User: The target is the late competence development protein ComFB.

Target sequence: MVPSYDIANSYKNIMEILVDEEIDQQTCAWSLEEAQRINRIEVAAHALNHLPPLYASSQEGVALQYERAQREHQGDITTAVTDALTAVKRIPWKGSTPFDVR

Starting minibinder: SEEEEEVEELLEELRELDEDSYDKMERLIEVMIREADESENERQARLVRRRLERYLRWLREEEGGSSIIFMGFLHRRLRQLFENFLRHR

Predicted starting complex, target first:
Amino acid sequence: MVPSYDIANSYKNIMEILVDEEIDQQTCAWSLEEAQRINRIEVAAHALNHLPPLYASSQEGVALQYERAQREHQGDITTAVTDALTAVKRIPWKGSTPFDVR
Amino acid sequence: SEEEEEVEELLEELRELDEDSYDKMERLIEVMIREADESENERQARLVRRRLERYLRWLREEEGGSSIIFMGFLHRRLRQLFENFLRHR
Repeated sequence: MVPSYDIANSYKNIMEILVDEEIDQQTCAWSLEEAQRINRIEVAAHALNHLPPLYASSQEGVALQYERAQREHQGDITTAVTDALTAVKRIPWKGSTPFDVR
Repeated sequence: SEEEEEVEELLEELRELDEDSYDKMERLIEVMIREADESENERQARLVRRRLERYLRWLREEEGGSSIIFMGFLHRRLRQLFENFLRHR
């Protein structure tokens, strides 16, 4: 067999994609100001730490894993994102205040 | 609208995959993006467009050779997205 492409340069964690889409879904009704106040990277990290990774390295893998996860794990994804949004809003990251001192 | 009719025609044509399916899928996604951009519901349109652009990027990453399985997957995702878009327009 002769591989035509090196897909090792682009592995996809399907869970990252589903979390990203779920954050959009849960925040789509928010004002732009509200959406800009959250740190999407912190929300995604929080949610992903509570979800199993799901890697795909081919189009068939993307199709199989995406649909299965959406059908079978969407509840867990929804809960993880909701919890992450709540946690991040409760302790907002400012980023401009250094944590020195003590 | 004319765009909604074109989307429905392309979704129907893509039920049976052939050598033109890649071009039809690309056209379908592009028409759906235009329809989303014309929607008065800007928040729904933004969500729909982000998903459509992701699907278009996936389609184009495997130039010239998307599998039957992947094309079927995109067809199902696009059909569901369109039906949801019509319900919430």

Model: All structures and effects here are computed, not measured, with each effect drawn from a comparison of predicted interfaces.

User: What does R76M do to the binder?

Model: Predicted affinity falls. R76, in the binder's helix 4, forms a salt bridge with target E67. The mutant cannot be placed reliably on the target, so its contacts are unknown, but an uncharged methionine presumably cannot replace that pairing. The starting design stays.

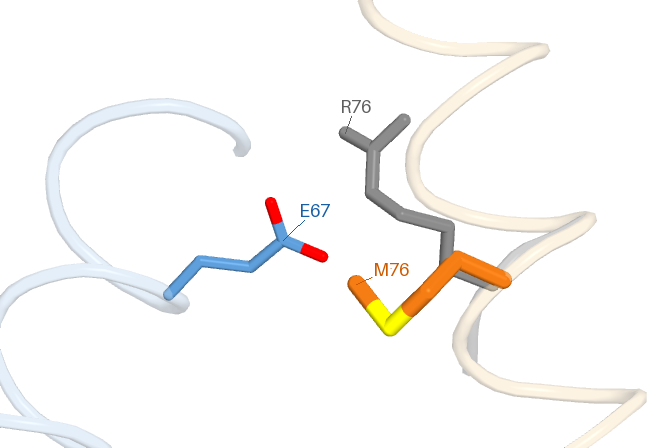
R76M near target E67, with the mutant laid onto the earlier pose, the old side chain in gray, the new one in orange and the target residue in blue. Throughout, dashed lines are the polar contacts of just the one model drawn; some don't hold up in repeat predictions, and the text doesn't count them.

User: What about R54Y, in helix 3?

Model: This swap is predicted to be strongly deleterious. R54 rests against target I17 and forms salt bridges with target D20 and E21. No trustworthy pose emerges with tyrosine. The likely problem is that a rigid, neutral ring cannot engage neighboring carboxylates as a flexible, positive arginine does. R54 is kept.

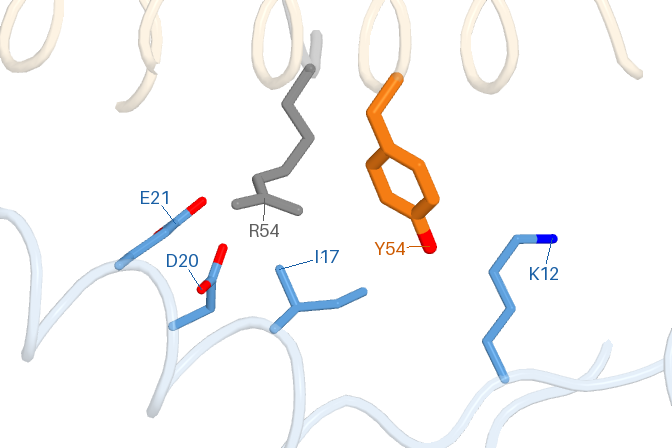
R54Y with target K12, I17, D20 and E21.

User: How does R43H fare?

Model: Predicted affinity rises, making this the best design so far. In helix 3, R43 lies against target C28 and A29 and hydrogen bonds to the A29 backbone. Histidine instead bonds to the backbone of target T27 and nestles against target C28, L32 and A35. A compact ring that can also hydrogen bond probably suits this largely nonpolar patch better than a long, charged chain. Elsewhere, binder R46 gains contact with target L32, and binder R51 gains a salt bridge to target D24.

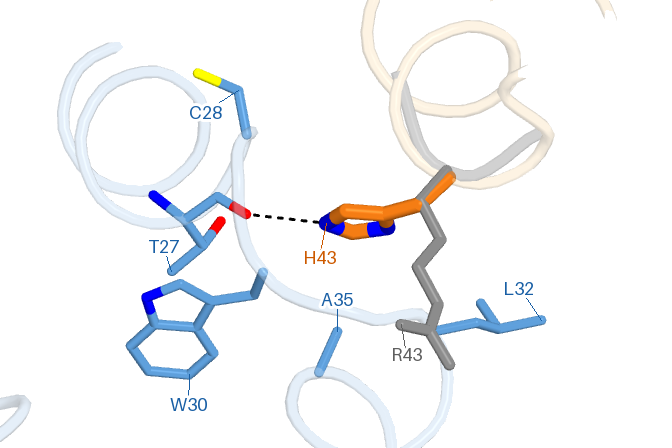
R43H with target T27, C28, W30, L32 and A35, the old binder laid onto the new pose.

User: With H43 in place, what does E62S do?

Model: It is predicted to be neutral. E62 sits in a binder loop and leans on target Q59, which the shorter serine only grazes. That contact seems to contribute little, and the swap is not carried forward.

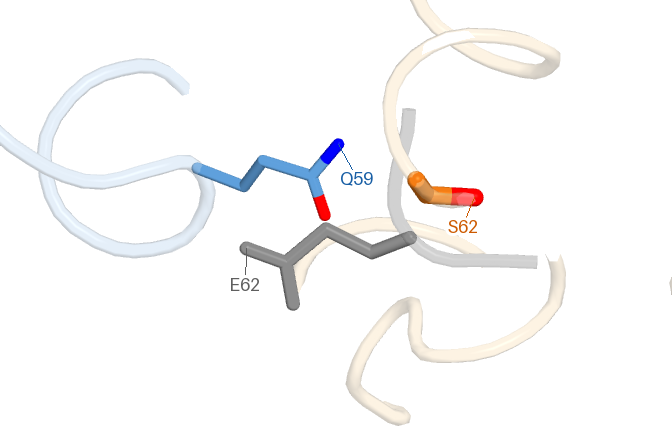
E62S beside target Q59.

User: And R51H?

Model: Predicted affinity falls. From helix 3, R51 lies against target E21 and forms salt bridges with both E21 and D24. Histidine touches target D20, E21 and D24 and hydrogen bonds to D24, but makes no salt bridge. Binder F73 and H88 pick up target V62 and C28 respectively, while binder R46 and L47 lose target L32 and C28. A mostly neutral histidine appears to be a poor substitute for a positive charge on this acidic stretch, so R51 stays.

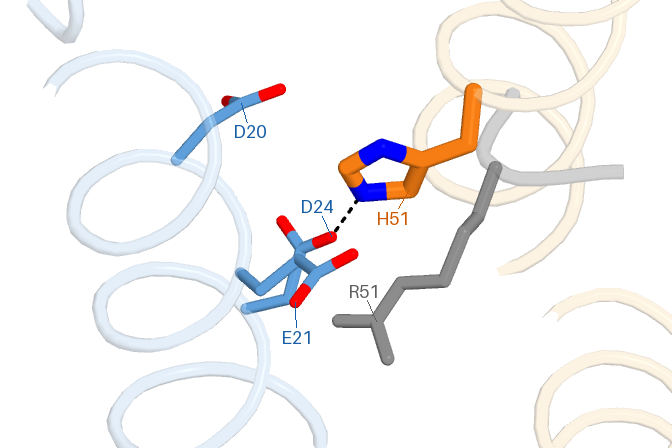
R51H with target D20, E21 and D24.

User: What happens with R77N?

Model: The swap is predicted to be deleterious. R77, in helix 4, lies along target Y66 and pairs with target E67. Asparagine, short and uncharged, hardly reaches either, which probably explains the decline. The mutant also loses the contact of binder R46 with target L32 and the bridge from binder R51 to target D24. R77 is retained.

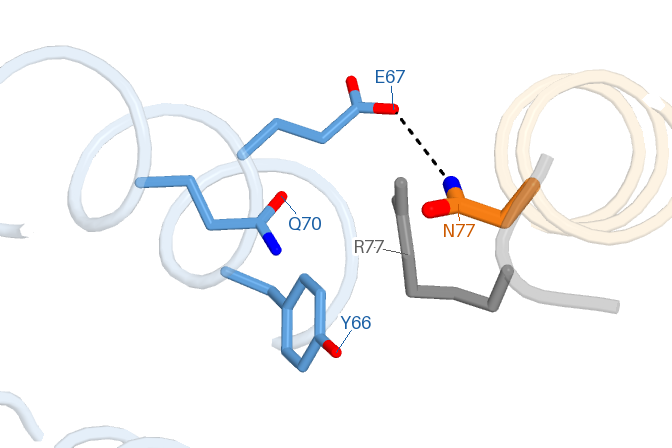
R77N with target Y66, E67 and Q70.

User: What is the prediction for R50H?

Model: Predicted affinity falls, so R50 stays. This helix 3 arginine forms salt bridges with target D20 and D24, although it also sits near the like charge of target R40. Histidine should ease that repulsion, but it only skims the two aspartates. Binder I69 gains target L64, and binder R46 loses target L32. The attraction to the acids apparently outweighs the cost of a positive neighbor.

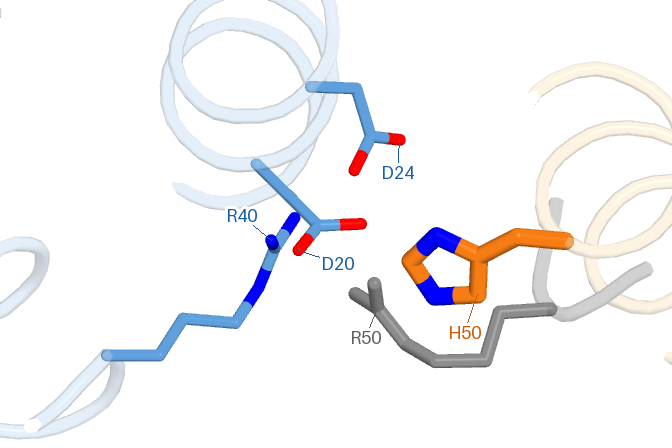
R50H with target D20, D24 and R40.

User: How about R46Q?

Model: It is predicted to be beneficial, and R43H/R46Q becomes the best design so far. R46, in helix 3, rests on target L32, whereas glutamine only brushes it. No new contact appears, so the contacts do not explain the gain.

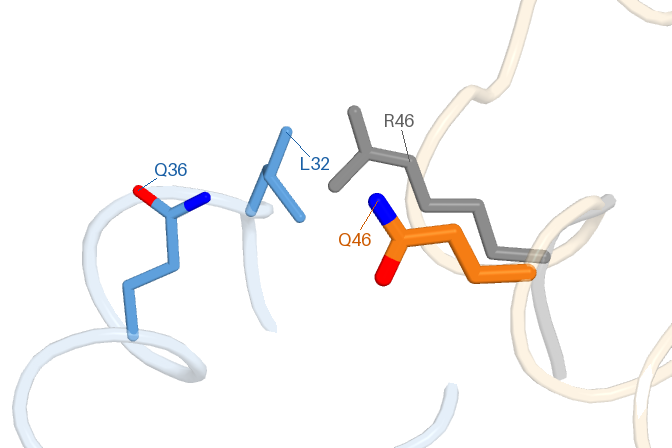
R46Q with target L32 and Q36.

User: On that background, what does R77Q do?

Model: Predicted affinity falls. Glutamine preserves arginine's contact with target Y66 but gives up the salt bridge to target E67. Binder R51 also loses its bridge to target D24, while binder I69 gains contact with target E60. Taken with the asparagine mutant, this suggests that reaching the tyrosine is not enough and that the charge matters. R77 stays.

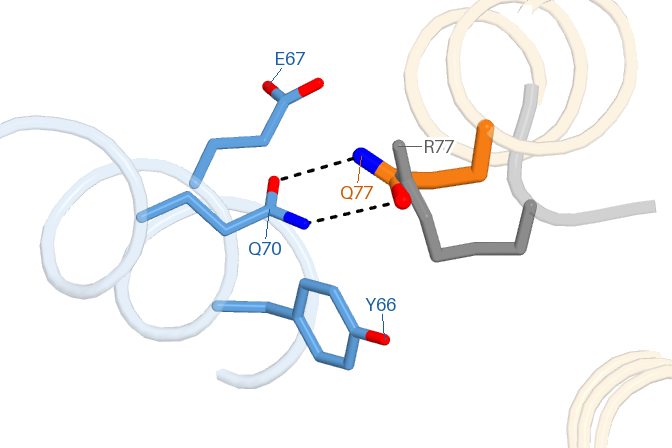
R77Q with target Y66, E67 and Q70.

User: What comes of F73M?

Model: Predicted affinity falls sharply. F73, in helix 4, spreads across target A63, Y66 and E67, and methionine keeps only A63. Binder I69 gains target E60, but several polar links go: binder R51 to target E21, binder S67 to target E60, and binder R77 to target E67. The broad, flat ring may both cover the target helix and steady the surrounding interface in a way a flexible chain cannot. F73 is kept.

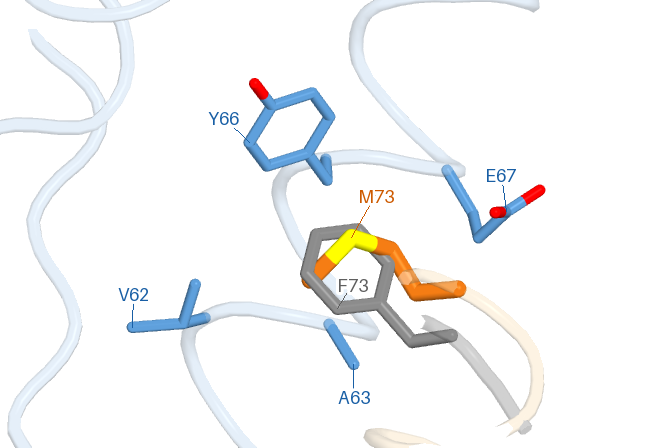
F73M with target V62, A63, Y66 and E67.

User: And H88N?

Model: Predicted affinity is essentially unchanged. Neither histidine nor asparagine holds a lasting contact with the target from this spot late in helix 4. Binder I69 gains contact with target E60 to no evident benefit, and H88 remains.

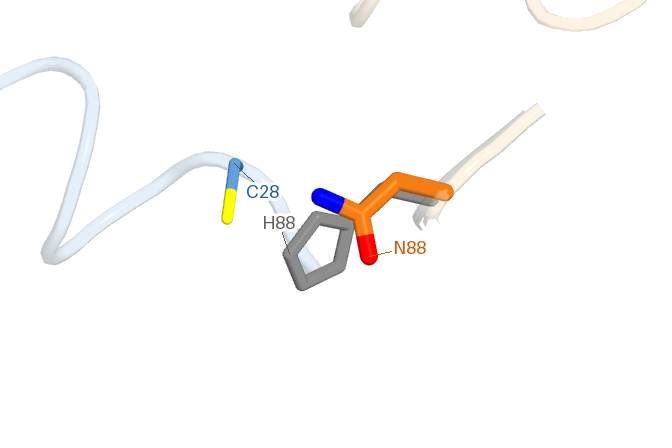
H88N near target C28.

User: What does E62S do now that Q46 is present?

Model: It is again predicted to be neutral. Serine gives up most of glutamate's contact with target Q59, and binder I69 comes to rest on target E60. The best design so far is still R43H/R46Q.

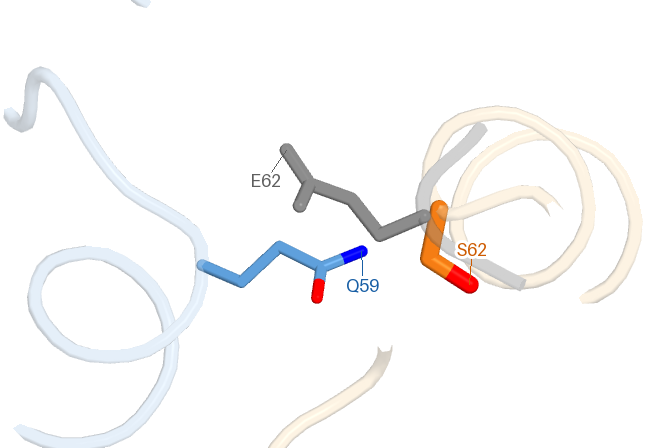
E62S with target Q59.

User: How does F73I turn out?

Model: The swap is predicted to be strongly deleterious. Phenylalanine covers target A63, Y66 and E67, while the isoleucine mutant has no dependable pose from which to read contacts. Isoleucine and methionine are both hydrophobic, so their shared result suggests that this site needs the size and shape of the aromatic ring as well as its nonpolar character. F73 stays.

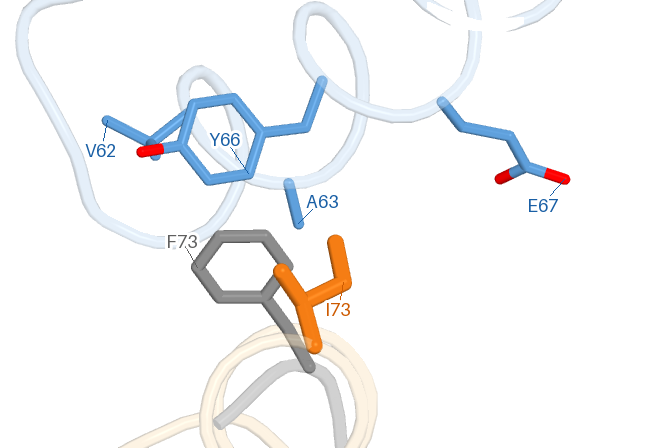
F73I with target V62, A63, Y66 and E67.

User: What about Q44N?

Model: Predicted affinity rises, and R43H/Q44N/R46Q is now the best design so far. Q44, in helix 3, has no persistent contact with the target, and asparagine only just reaches target C28. Binder H88, however, now settles against that same cysteine. The shorter side chain may let this region fit more closely, though its own faint contact explains little.

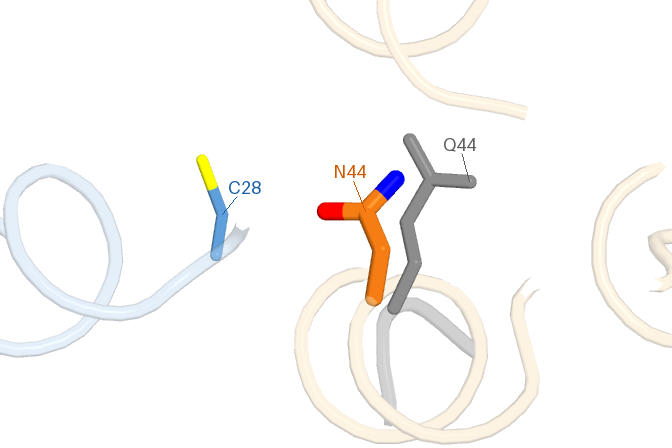
Q44N beside target C28.

User: And N44L, at the same position?

Model: Predicted affinity holds about level. Leucine, like asparagine, makes only glancing contact with target C28. The two differ in polarity but are similar in shape and shorter than glutamine, so length may count for more here than hydrogen bonding. N44 is kept.

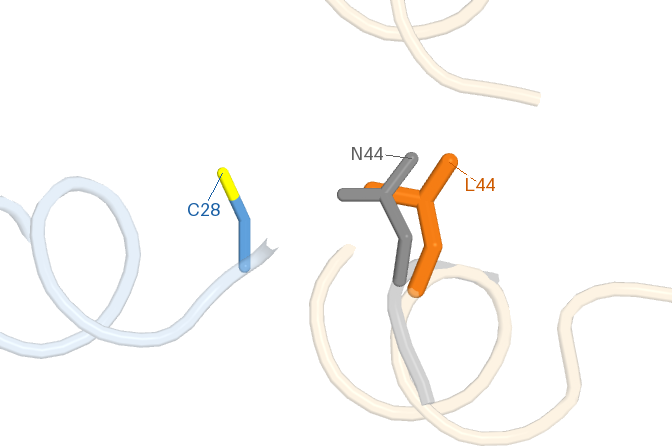
N44L beside target C28.

User: What does E62S do with N44 in place?

Model: It is predicted to be neutral here too. Glutamate lies against target Q59 and serine scarcely meets it. The same result on each background suggests that neither the charge nor the length of this loop residue matters much. E62 remains.

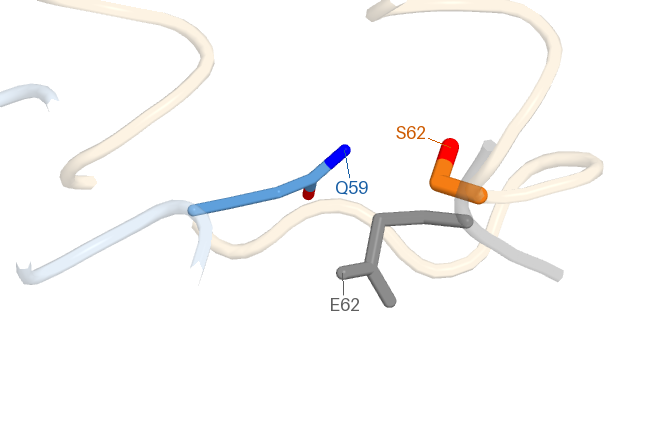
E62S next to target Q59.

User: And R77Q on this background?

Model: Predicted affinity falls steeply, so R77 stays. As before, glutamine keeps target Y66 and loses the salt bridge to target E67, and this time binder E42 also loses contact with target L32. The missing charge is again the likely cause, though the contacts do not clearly show why the penalty is larger.

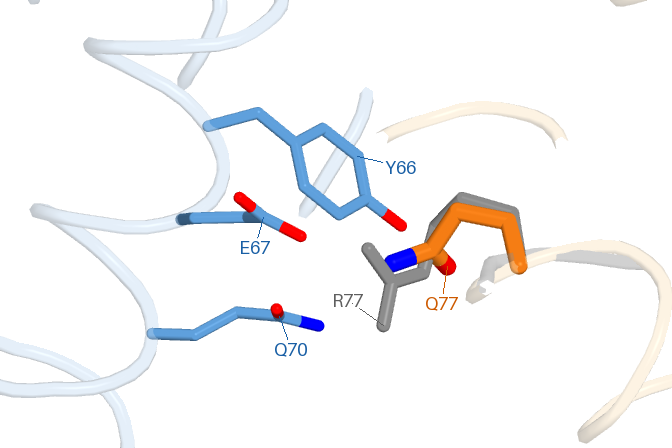
R77Q alongside target Y66, E67 and Q70.

User: Which design is best overall?

Model: R43H/Q44N/R46Q is best, with a confidently modelled interface and predicted affinity far above that of the starting design.

Final sequence: SEEEEEVEELLEELRELDEDSYDKMERLIEVMIREADESENEHNAQLVRRRLERYLRWLREEEGGSSIIFMGFLHRRLRQLFENFLRHR

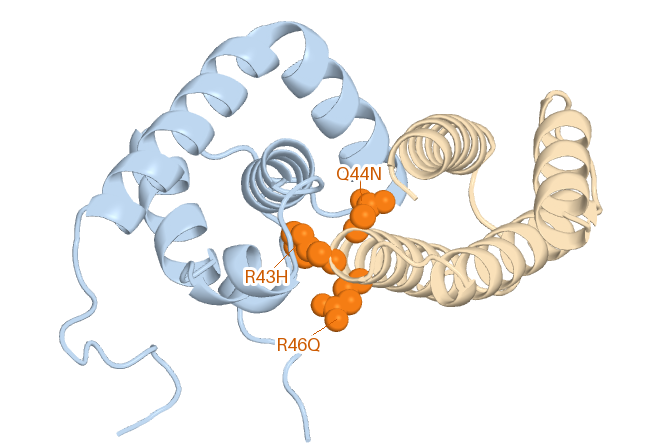
The whole final complex, with the target in pale blue, the binder in pale orange and the side chains changed by R43H/Q44N/R46Q as orange spheres.

User: What does this target want from a binder?

Model: The predictions favor long, positive side chains facing two acidic sites. Binder R50, R51 and R54 meet the target's D20, E21 and D24, while binder R76 and R77 pair with target E67. Beside that second site they favor an aromatic ring at binder position 73, where phenylalanine covers target V62, A63, Y66 and E67.

At binder position 43 they prefer histidine to arginine. In the final model its ring hydrogen bonds to the backbone of target T27 and W30 and sits against target L32 and A35. Nearby, they favor glutamine over arginine at binder position 46, so positive charge does not help everywhere, and a shorter side chain such as asparagine or leucine at position 44. Binder W58, on target I17 and V62, and binder S66, S67, I69 and F70, around target Q59 and E60, also line the interface, though no swap tests them. Serine at binder position 62 and asparagine at 88 make little difference on the backgrounds tried.

The predictions argue against replacing the salt-bridging arginines with neutral residues, even ones that keep some contact, and against trading the ring of F73 for an aliphatic side chain.